# Antibody substitutions against NADPH-dependent 7-cyano-7-deazaguanine reductase

The target is NADPH-dependent 7-cyano-7-deazaguanine reductase from Actinomycetota.

Target sequence: MESSVRSSEFVALGQPGSERYAGLETFPNPGVSHVEMTSDEVTAVCPVTGQPDLYVAAIEYWPGERCIESKSLKLYLSSFRNEGVFCEALAVKIRDDVAEALDLQPEKVRVTLEQKARGGITITATS

Starting antibody Fv, numbered sequentially along each chain: VH: QVQLVQSGAEVKKPGASVKVSCKASGYIFIYSAMHWVRQAPGQGLEWMGYIHLGTGGTKYNEKFRGKATMTSDTSASTAYMELSSLRSDDTAVYYCARSSLPKRRFDYWGQGTTVTVSS VL: DIVMTQSPSTLSASVGDRVTITCKASQDIYKHLAWYQQKPGKAPKLLISDASTLQSGVPSRFSGSGSGTEFTLTISSLQPDDFATYFCQQLRSLPYTFGQGTKLEIK

Structure prediction before any mutation:
Amino acid sequence: MESSVRSSEFVALGQPGSERYAGLETFPNPGVSHVEMTSDEVTAVCPVTGQPDLYVAAIEYWPGERCIESKSLKLYLSSFRNEGVFCEALAVKIRDDVAEALDLQPEKVRVTLEQKARGGITITATS
Amino acid sequence: QVQLVQSGAEVKKPGASVKVSCKASGYIFIYSAMHWVRQAPGQGLEWMGYIHLGTGGTKYNEKFRGKATMTSDTSASTAYMELSSLRSDDTAVYYCARSSLPKRRFDYWGQGTTVTVSS
Amino acid sequence: DIVMTQSPSTLSASVGDRVTITCKASQDIYKHLAWYQQKPGKAPKLLISDASTLQSGVPSRFSGSGSGTEFTLTISSLQPDDFATYFCQQLRSLPYTFGQGTKLEIK
């Protein structure tokens, strides 16, 4: 559901020492200890065949001061539809980008991508 | 073909403000962030900040906080940067540069807008 | 802020030479390093992203290497079109800082 909230009303409270990836926005952690975000709409391009690879993604993190803003994450994940990348590399890239946006050690972020099979092997990569 | 076209050169007096535009074409505007980069005469490149074109969120280099204001108009596919309280040391070329999600690179740049501040 | 230091500041070379420009980061930036070429009066042009990924349309004589804190840009056989100023940029952490530049001049 598209919110009627104007983009100018989203306030990023980042302060000195915030290590942000420009493609992901964050907001202050309201006190949660663990977050899981899932999407079954992630698509990328197979580097070998040029055909779409479809993924079910789960992104988990154990936040400190900040959480991932969901609209920016949706746009970020959708942007891979034109990227040639293997499942394993994609899982690592998403983990690294999320960790940097949140100023977290990589061990505090886990990305699991399940590549939907096309009549063969199902690949699941966990960063 | 991705293209970023900036507004023309500006000559301003100290104390004035200026708003530079950067019109984007050839790609889906909201899947990018627009960065602004300053280059004073004979100097290197300074990153000023960005606006996320999908969310409207901004981040500024602390050096330019209060000096620069970055906005956008999605319906016009245009990003803006306003400089306030101009001083002579604000004289520079100002570039817009795209970072397309999910990449970490400034792959397309506007042609630059020269802002000259003189009395 | 992550400080990016390029060396040398100025480099004189002849057509056909192999040249190497070094960029050092004050902190670990992983592979999040881009190289740009800028000619007088023109906007910078992206050459290399992610330390070593050559951009489409950039001649294969350009290559990049490195990770962590030390990175190099190499031009294997210098052409007349390559005389320009070169900048590195880290894209690991805000602010996304640039090196001070390396001016490559004809000898």
């Amino acid at each position: 559901m598209e919110s009627s909230v104007r983009s100018s009303e989203f306030v990023a409270l980042g302060q000195p020492g915030s290590e942000r990836y420009a493609g992901l926005e964050t907001f202050p952690n309201p006190g949660v200890s663990h977050v899981e975000m899932t999407s079954d709409e992630v698509t990328a391009v197979c580097p070998v065949t040029g055909q779409p690879d479809l993924y079910v993604a789960a992104i988990e993190y154990w936040p400190g001061e900040r959480c991932i803003e969901s609209k920016s994450l949706k746009l970020y994940l959708s942007s891979f539809r034109n990227e040639g990348v293997f499942c394993e590399a994609l899982a690592v890239k998403i983990r690294d980008d999320v960790a940097e946006a949140l100023d977290l050690q990589p061990e505090k972020v886990r990305v699991t991508l399940e590549q939907k099979a096309r009549g063969g092997i199902t690949i699941t990569a966990t960063s | 073909q991705v293209q970023l076209v900036q507004s023309g050169a500006e000559v301003k007096k100290p104390g004035a403000s200026v708003k530079v535009s950067c019109k984007a074409s050839g790609y889906i505007f909201i899947y990018s962030a627009m960065h602004w980069v300053r280059q004073a005469p004979g100097q290197g490149l300074e990153w000023m900040g960005y606006i996320h074109l999908g969310t409207g969120g901004t981040k500024y280099n602390e050096k330019f906080r209060g000096k620069a204001t970055m906005t956008s108009d999605t319906s016009a596919s245009t990003a803006y940067m306003e400089l306030s309280s101009l001083r002579s040391d604000d004289t520079a070329v100002y570039y817009c540069a795209r970072s397309s999600l999910p990449k970490r690179r400034f792959d397309y740049w506007g042609q630059g807008t020269t802002v000259t501040v003189s009395s | 802020d992550i400080v990016m230091t390029q060396s040398p500041s100025t480099l004189s070379a002849s057509v056909g030479d192999r040249v190497t420009i070094t960029c050092k980061a004050s902190q670990d930036i992983y592979k999040h390093l881009a190289w740009y070429q800028q000619k007088p009066g023109k906007a910078p042009k992206l050459l290399i992203s992610d330390a070593s990924t050559l951009q489409s349309g950039v001649p294969s004589r350009f290559s990049g290497s490195g990770s962590g804190t030390e990175f190099t840009l190499t031009i294997s056989s210098l052409q007349p079109d390559d005389f320009a100023t070169y900048f590195c940029q880290q894209l690991r952490s805000l602010p996304y800082t640039f090196g001070q530049g390396t001016k490559l001049e004809i000898k």

All structures and binding outcomes here are computed predictions, not measurements.

## CDR-H2 and CDR-L3

The first design makes the heavy-chain substitution H52G, at a histidine that rests against target E25. Relative to the starting antibody, which is the initial baseline, it is predicted to bind far more weakly. No reliable bound arrangement emerges. Glycine has no side chain, so it probably leaves a gap where the ring meets the glutamate.

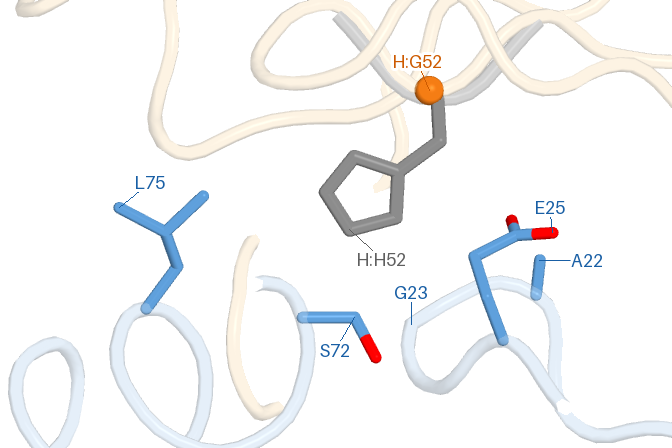
Heavy-chain H52G, with the old side chain in gray, the new residue in orange and target A22, G23, E25, S72 and L75 in blue. These views use one predicted model apiece and draw its polar contacts as dashes; some don't hold up in repeat predictions, and the text doesn't count them.

The next design, also built on the starting antibody, carries light-chain L94H. The leucine lies against target R20. The modelled interface deteriorates sharply, and the antibody's placement becomes uncertain. A flat, polar ring may be a poor substitute for leucine's branched hydrocarbon surface.

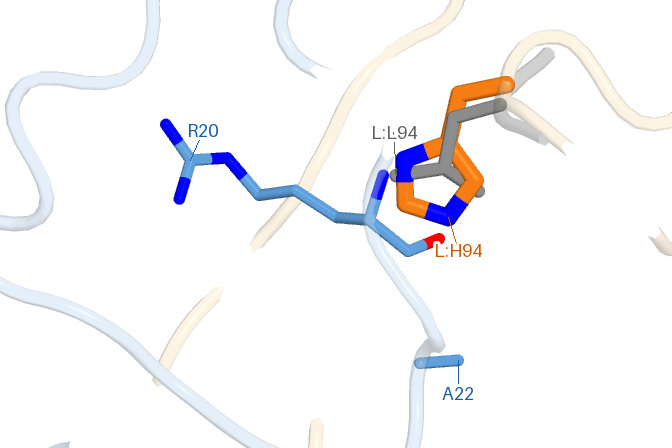
Light-chain L94H beside target R20 and A22.

Heavy-chain H52F exchanges the ring that touches target E25 for a larger, nonpolar one. This is predicted to weaken binding, so the baseline stands. The phenylalanine's contacts cannot be assigned with confidence, but the result suggests that an aromatic ring alone is not enough.

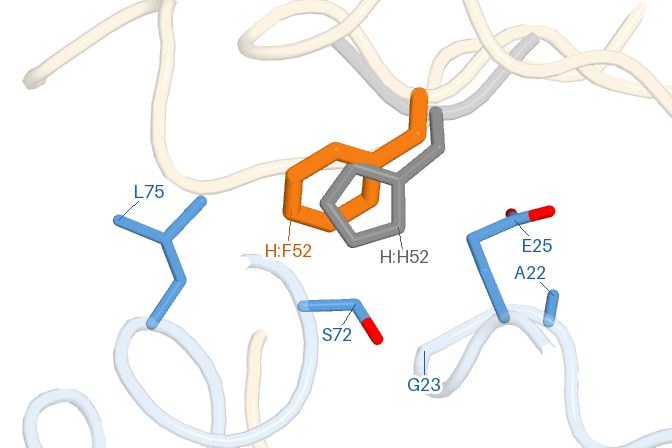
Heavy-chain H52F with target A22, G23, E25, S72 and L75.

## CDR-L1 at the rim

Light-chain Y30R replaces a tyrosine that has no consistent contact with the target. The modelled interface improves. The arginine lies against target D96 and forms a salt bridge with it, so the likely gain is a long, positive side chain reaching an acidic patch that tyrosine leaves unused. This design becomes the baseline.

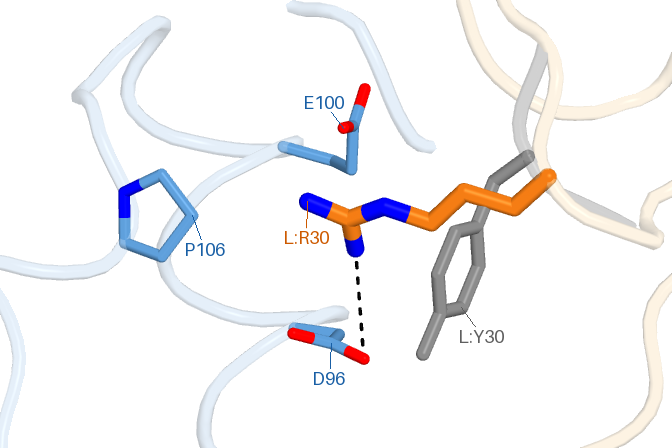
Light-chain Y30R near target D96, E100 and P106.

## CDR-H2 against target E25 and K71

Heavy-chain H52Q puts a polar amide in place of the ring beside target E25. The design is predicted to bind much more weakly than the baseline, and it has no well-defined docking position. Glutamine can form hydrogen bonds but is more flexible than histidine, so polarity alone also seems insufficient.

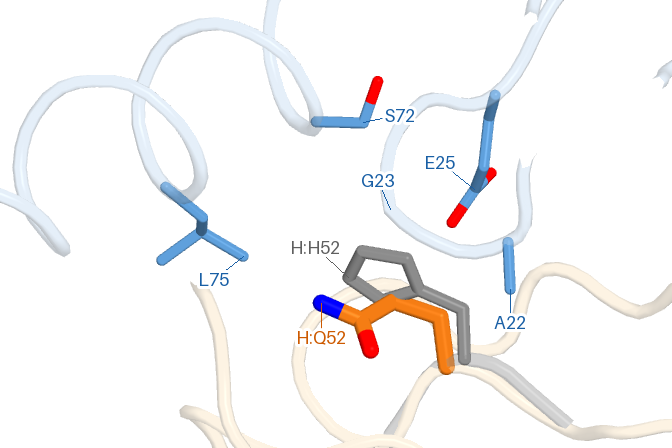
Heavy-chain H52Q among target A22, G23, E25, S72 and L75.

Heavy-chain T55L alters a threonine nestled against target E25, K71 and S72. The substitution is predicted to weaken binding greatly. Its new contacts are uncertain, but leucine is larger and lacks a hydroxyl, which plausibly suits these polar neighbours poorly.

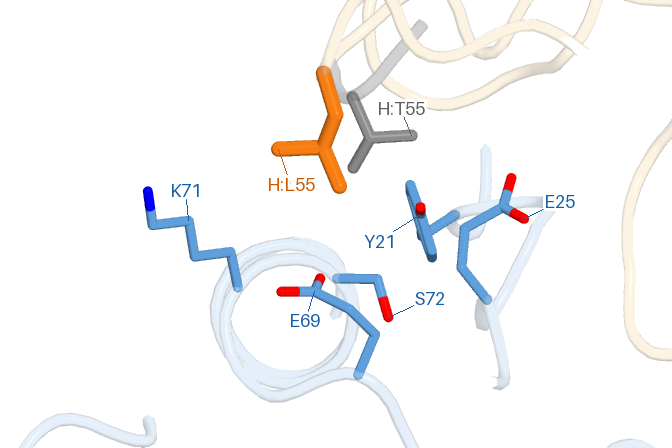
Heavy-chain T55L with target Y21, E25, E69, K71 and S72.

Heavy-chain G54D adds an acidic side chain to a residue whose backbone hydrogen-bonds to target K71. The modelled interface deteriorates severely. Although aspartate could in principle pair with the lysine, no dependable complex is predicted. The turn may need a backbone conformation that favors glycine, or it may have no room for a side chain.

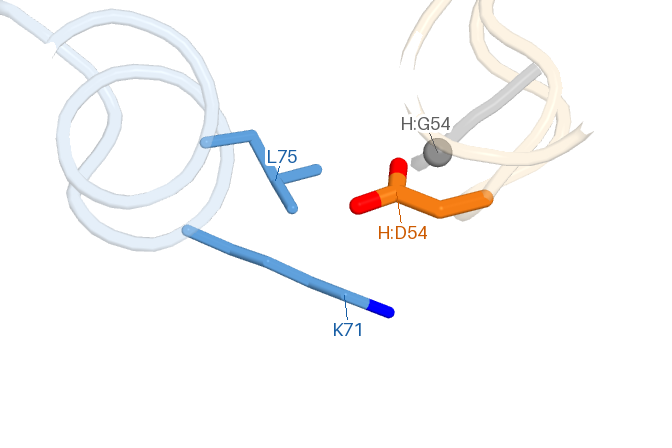
Heavy-chain G54D beside target K71 and L75.

Heavy-chain H52F now recurs on the baseline containing light-chain R30, again replacing the histidine against target E25. This time the design is predicted to bind far more weakly, and its placement is again unresolved. Taken together, the glycine, glutamine and phenylalanine designs suggest that the site prefers a compact ring that is also polar. None of these CDR-H2 substitutions is kept.

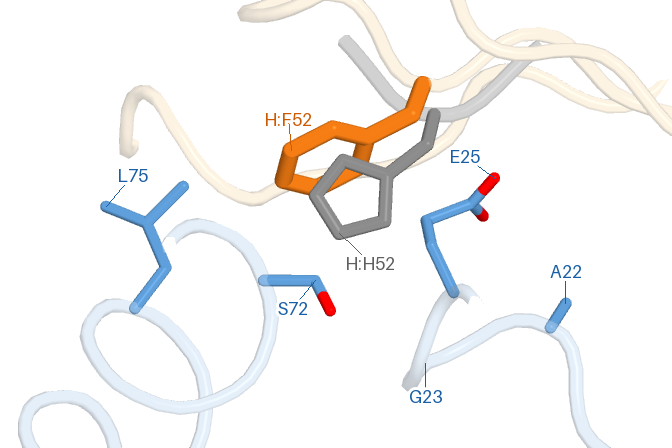
Heavy-chain H52F in this design, with target A22, G23, E25, S72 and L75.

## CDR-L3 and CDR-H3

Light-chain Y96W enlarges a tyrosine that touches target A22 and hydrogen-bonds to its backbone. The change is predicted to weaken binding substantially and is set aside. Tryptophan still touches target A22, but bonds to the backbone of target R20 instead. The bulkier ring, with its differently placed donor, probably fits this target loop less well.

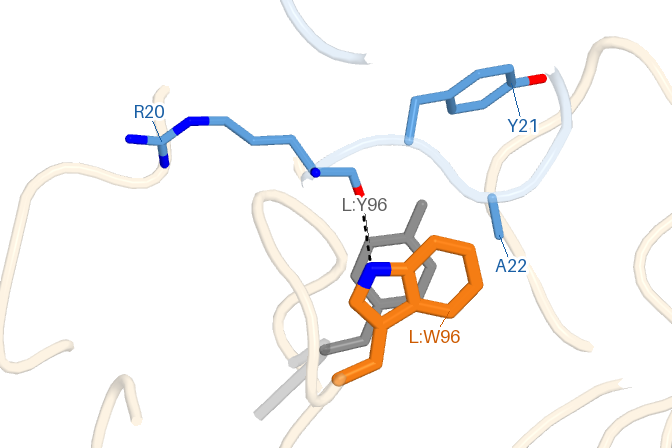
Light-chain Y96W next to target R20, Y21 and A22.

Heavy-chain K103H replaces a lysine that forms a salt bridge with target E83. The design is predicted to bind more tightly. Histidine both hydrogen-bonds to that glutamate and rests against it. Elsewhere, heavy-chain I30, Y31 and L101 gain contact with target L75, S79 and Y76, respectively, while heavy-chain P102 loses contact with target Y76, E83 and K93. The shorter side chain may let the loops settle more favorably overall. This design is the new baseline.

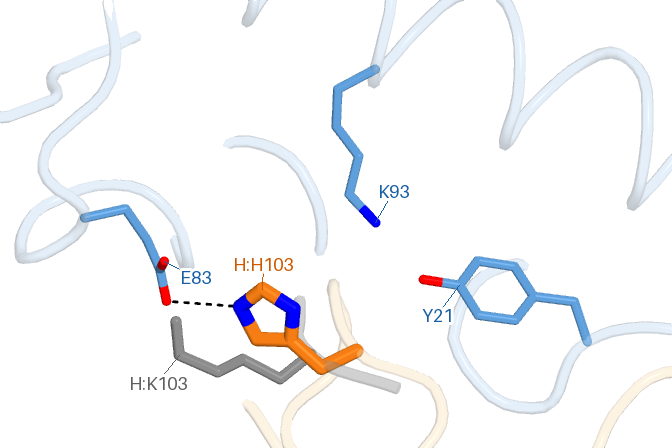
Heavy-chain K103H with target Y21, E83 and K93.

Light-chain L94I swaps leucine for its isomer. In the current baseline, this leucine touches target E19, and their backbones share a hydrogen bond. The modelled interface deteriorates, so leucine stays. Isoleucine keeps the contact but loses the hydrogen bond, perhaps because it branches closer to the backbone. As with histidine here, leucine's particular shape appears hard to replace.

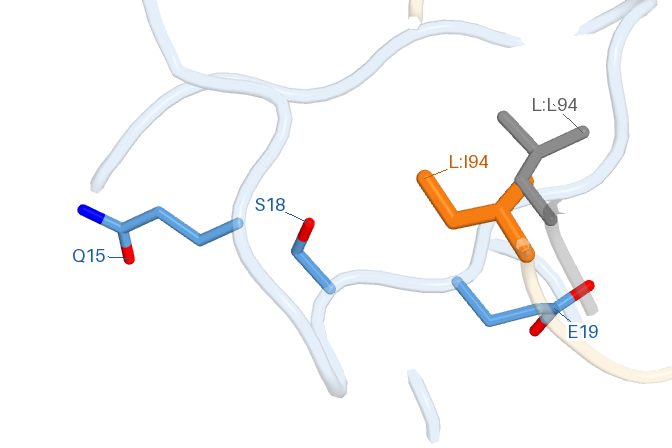
Light-chain L94I near target Q15, S18 and E19.

Light-chain R92Q neutralizes an arginine that forms a salt bridge with target E100 but also sits near the positive charge of target R20. The design is predicted to bind much more weakly and is dropped. The antibody shifts on the target, and glutamine only grazes target R20. The salt bridge is apparently worth more than any relief from repulsion.

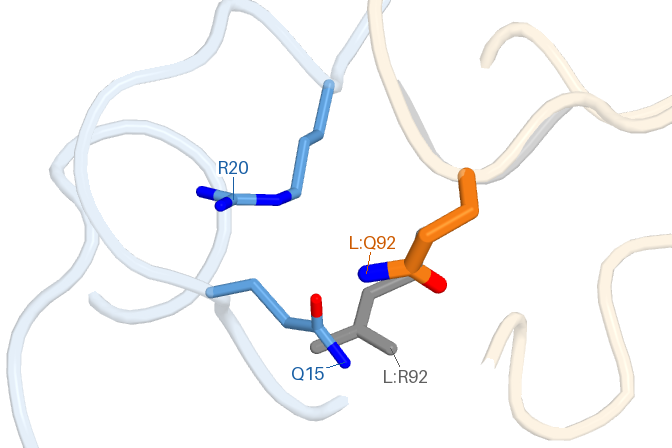
Light-chain R92Q with target Q15 and R20, the earlier antibody overlaid on the new pose.

## The CDR-H2 flank and the CDR-H3 tip

Heavy-chain T58D introduces a negative charge at a threonine with no persistent target contact. The modelled interface deteriorates markedly, leaving the baseline unchanged. Aspartate finds no steady partner either. Meanwhile, heavy-chain I30 and L101 lose contact with target L75 and Y76, respectively, and heavy-chain G54 loses its hydrogen bond to target K71. The effect seems indirect, and the contacts do not reveal its cause.

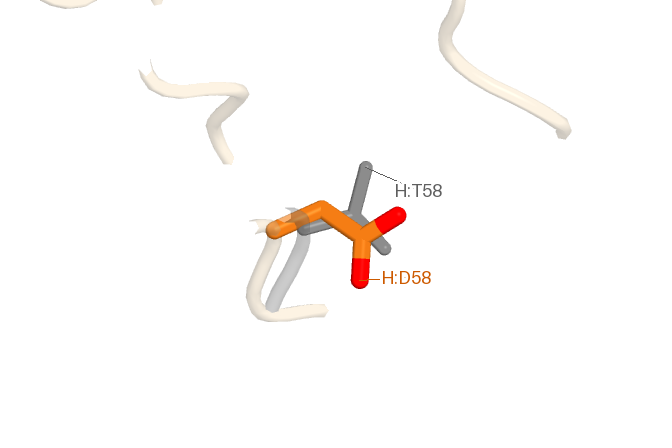
Heavy-chain T58D, with the earlier antibody overlaid on the new pose and no target residue near enough to draw.

Heavy-chain P102V replaces a proline that lies against target S79 and F80 and hydrogen-bonds through its backbone to target K93. The substitution is predicted to strengthen binding and is kept. Valine preserves those interactions and also reaches target Y76 and E83. Heavy-chain H52 gains contact with target L75, while heavy-chain Y31 loses contact with target S79. A branched hydrophobic residue, free of proline's backbone constraint, probably fills this site more completely.

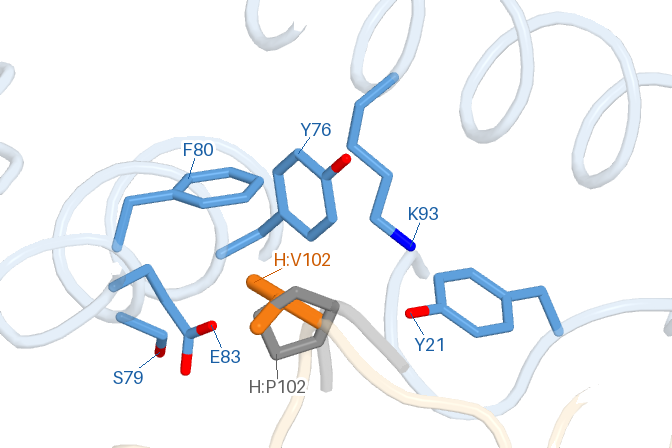
Heavy-chain P102V among target Y21, Y76, S79, F80, E83 and K93.

## The whole interface

The best design combines light-chain Y30R with heavy-chain K103H and P102V. It is predicted to bind far more tightly than the starting antibody, with a confidently modelled interface.

Its sequence: VH: QVQLVQSGAEVKKPGASVKVSCKASGYIFIYSAMHWVRQAPGQGLEWMGYIHLGTGGTKYNEKFRGKATMTSDTSASTAYMELSSLRSDDTAVYYCARSSLVHRRFDYWGQGTTVTVSS VL: DIVMTQSPSTLSASVGDRVTITCKASQDIRKHLAWYQQKPGKAPKLLISDASTLQSGVPSRFSGSGSGTEFTLTISSLQPDDFATYFCQQLRSLPYTFGQGTKLEIK

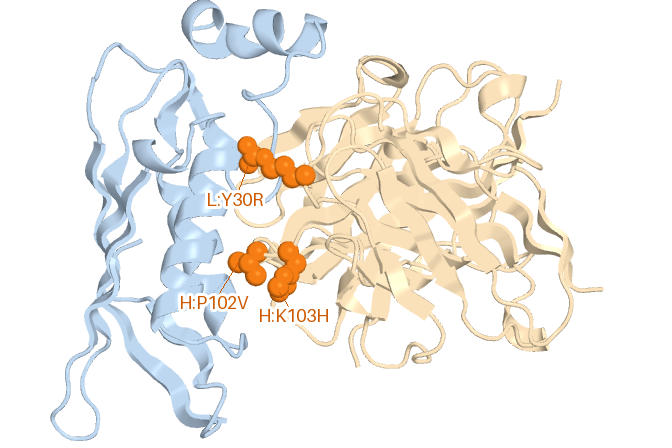
The final complex, with the target pale blue, the antibody pale orange and the substituted side chains as orange spheres.

The predictions favor hydrophobic CDR-H3 residues, heavy-chain L101 and V102, against the target helix bearing L75, Y76, S79 and F80, with heavy-chain H103 as a polar partner for target E83. They also favor positive side chains at the target's acidic patch. In the best design, light-chain R30 and R92 and heavy-chain R104 all form salt bridges with target E100, so the earlier pairing of light-chain R30 with target D96 is not fixed.

Around target E25 and K71, the preferred heavy-chain residues are histidine at 52, glycine at 54 and a small, hydroxyl-bearing threonine at 55. Along the target loop from E19 to A22, light-chain L94 and Y96 supply close packing and hydrogen bonds to the target backbone. The predictions argue against reshaping or enlarging these CDR-H2 and CDR-L3 residues, removing the charge of light-chain R92, or placing aspartate at heavy-chain position 58.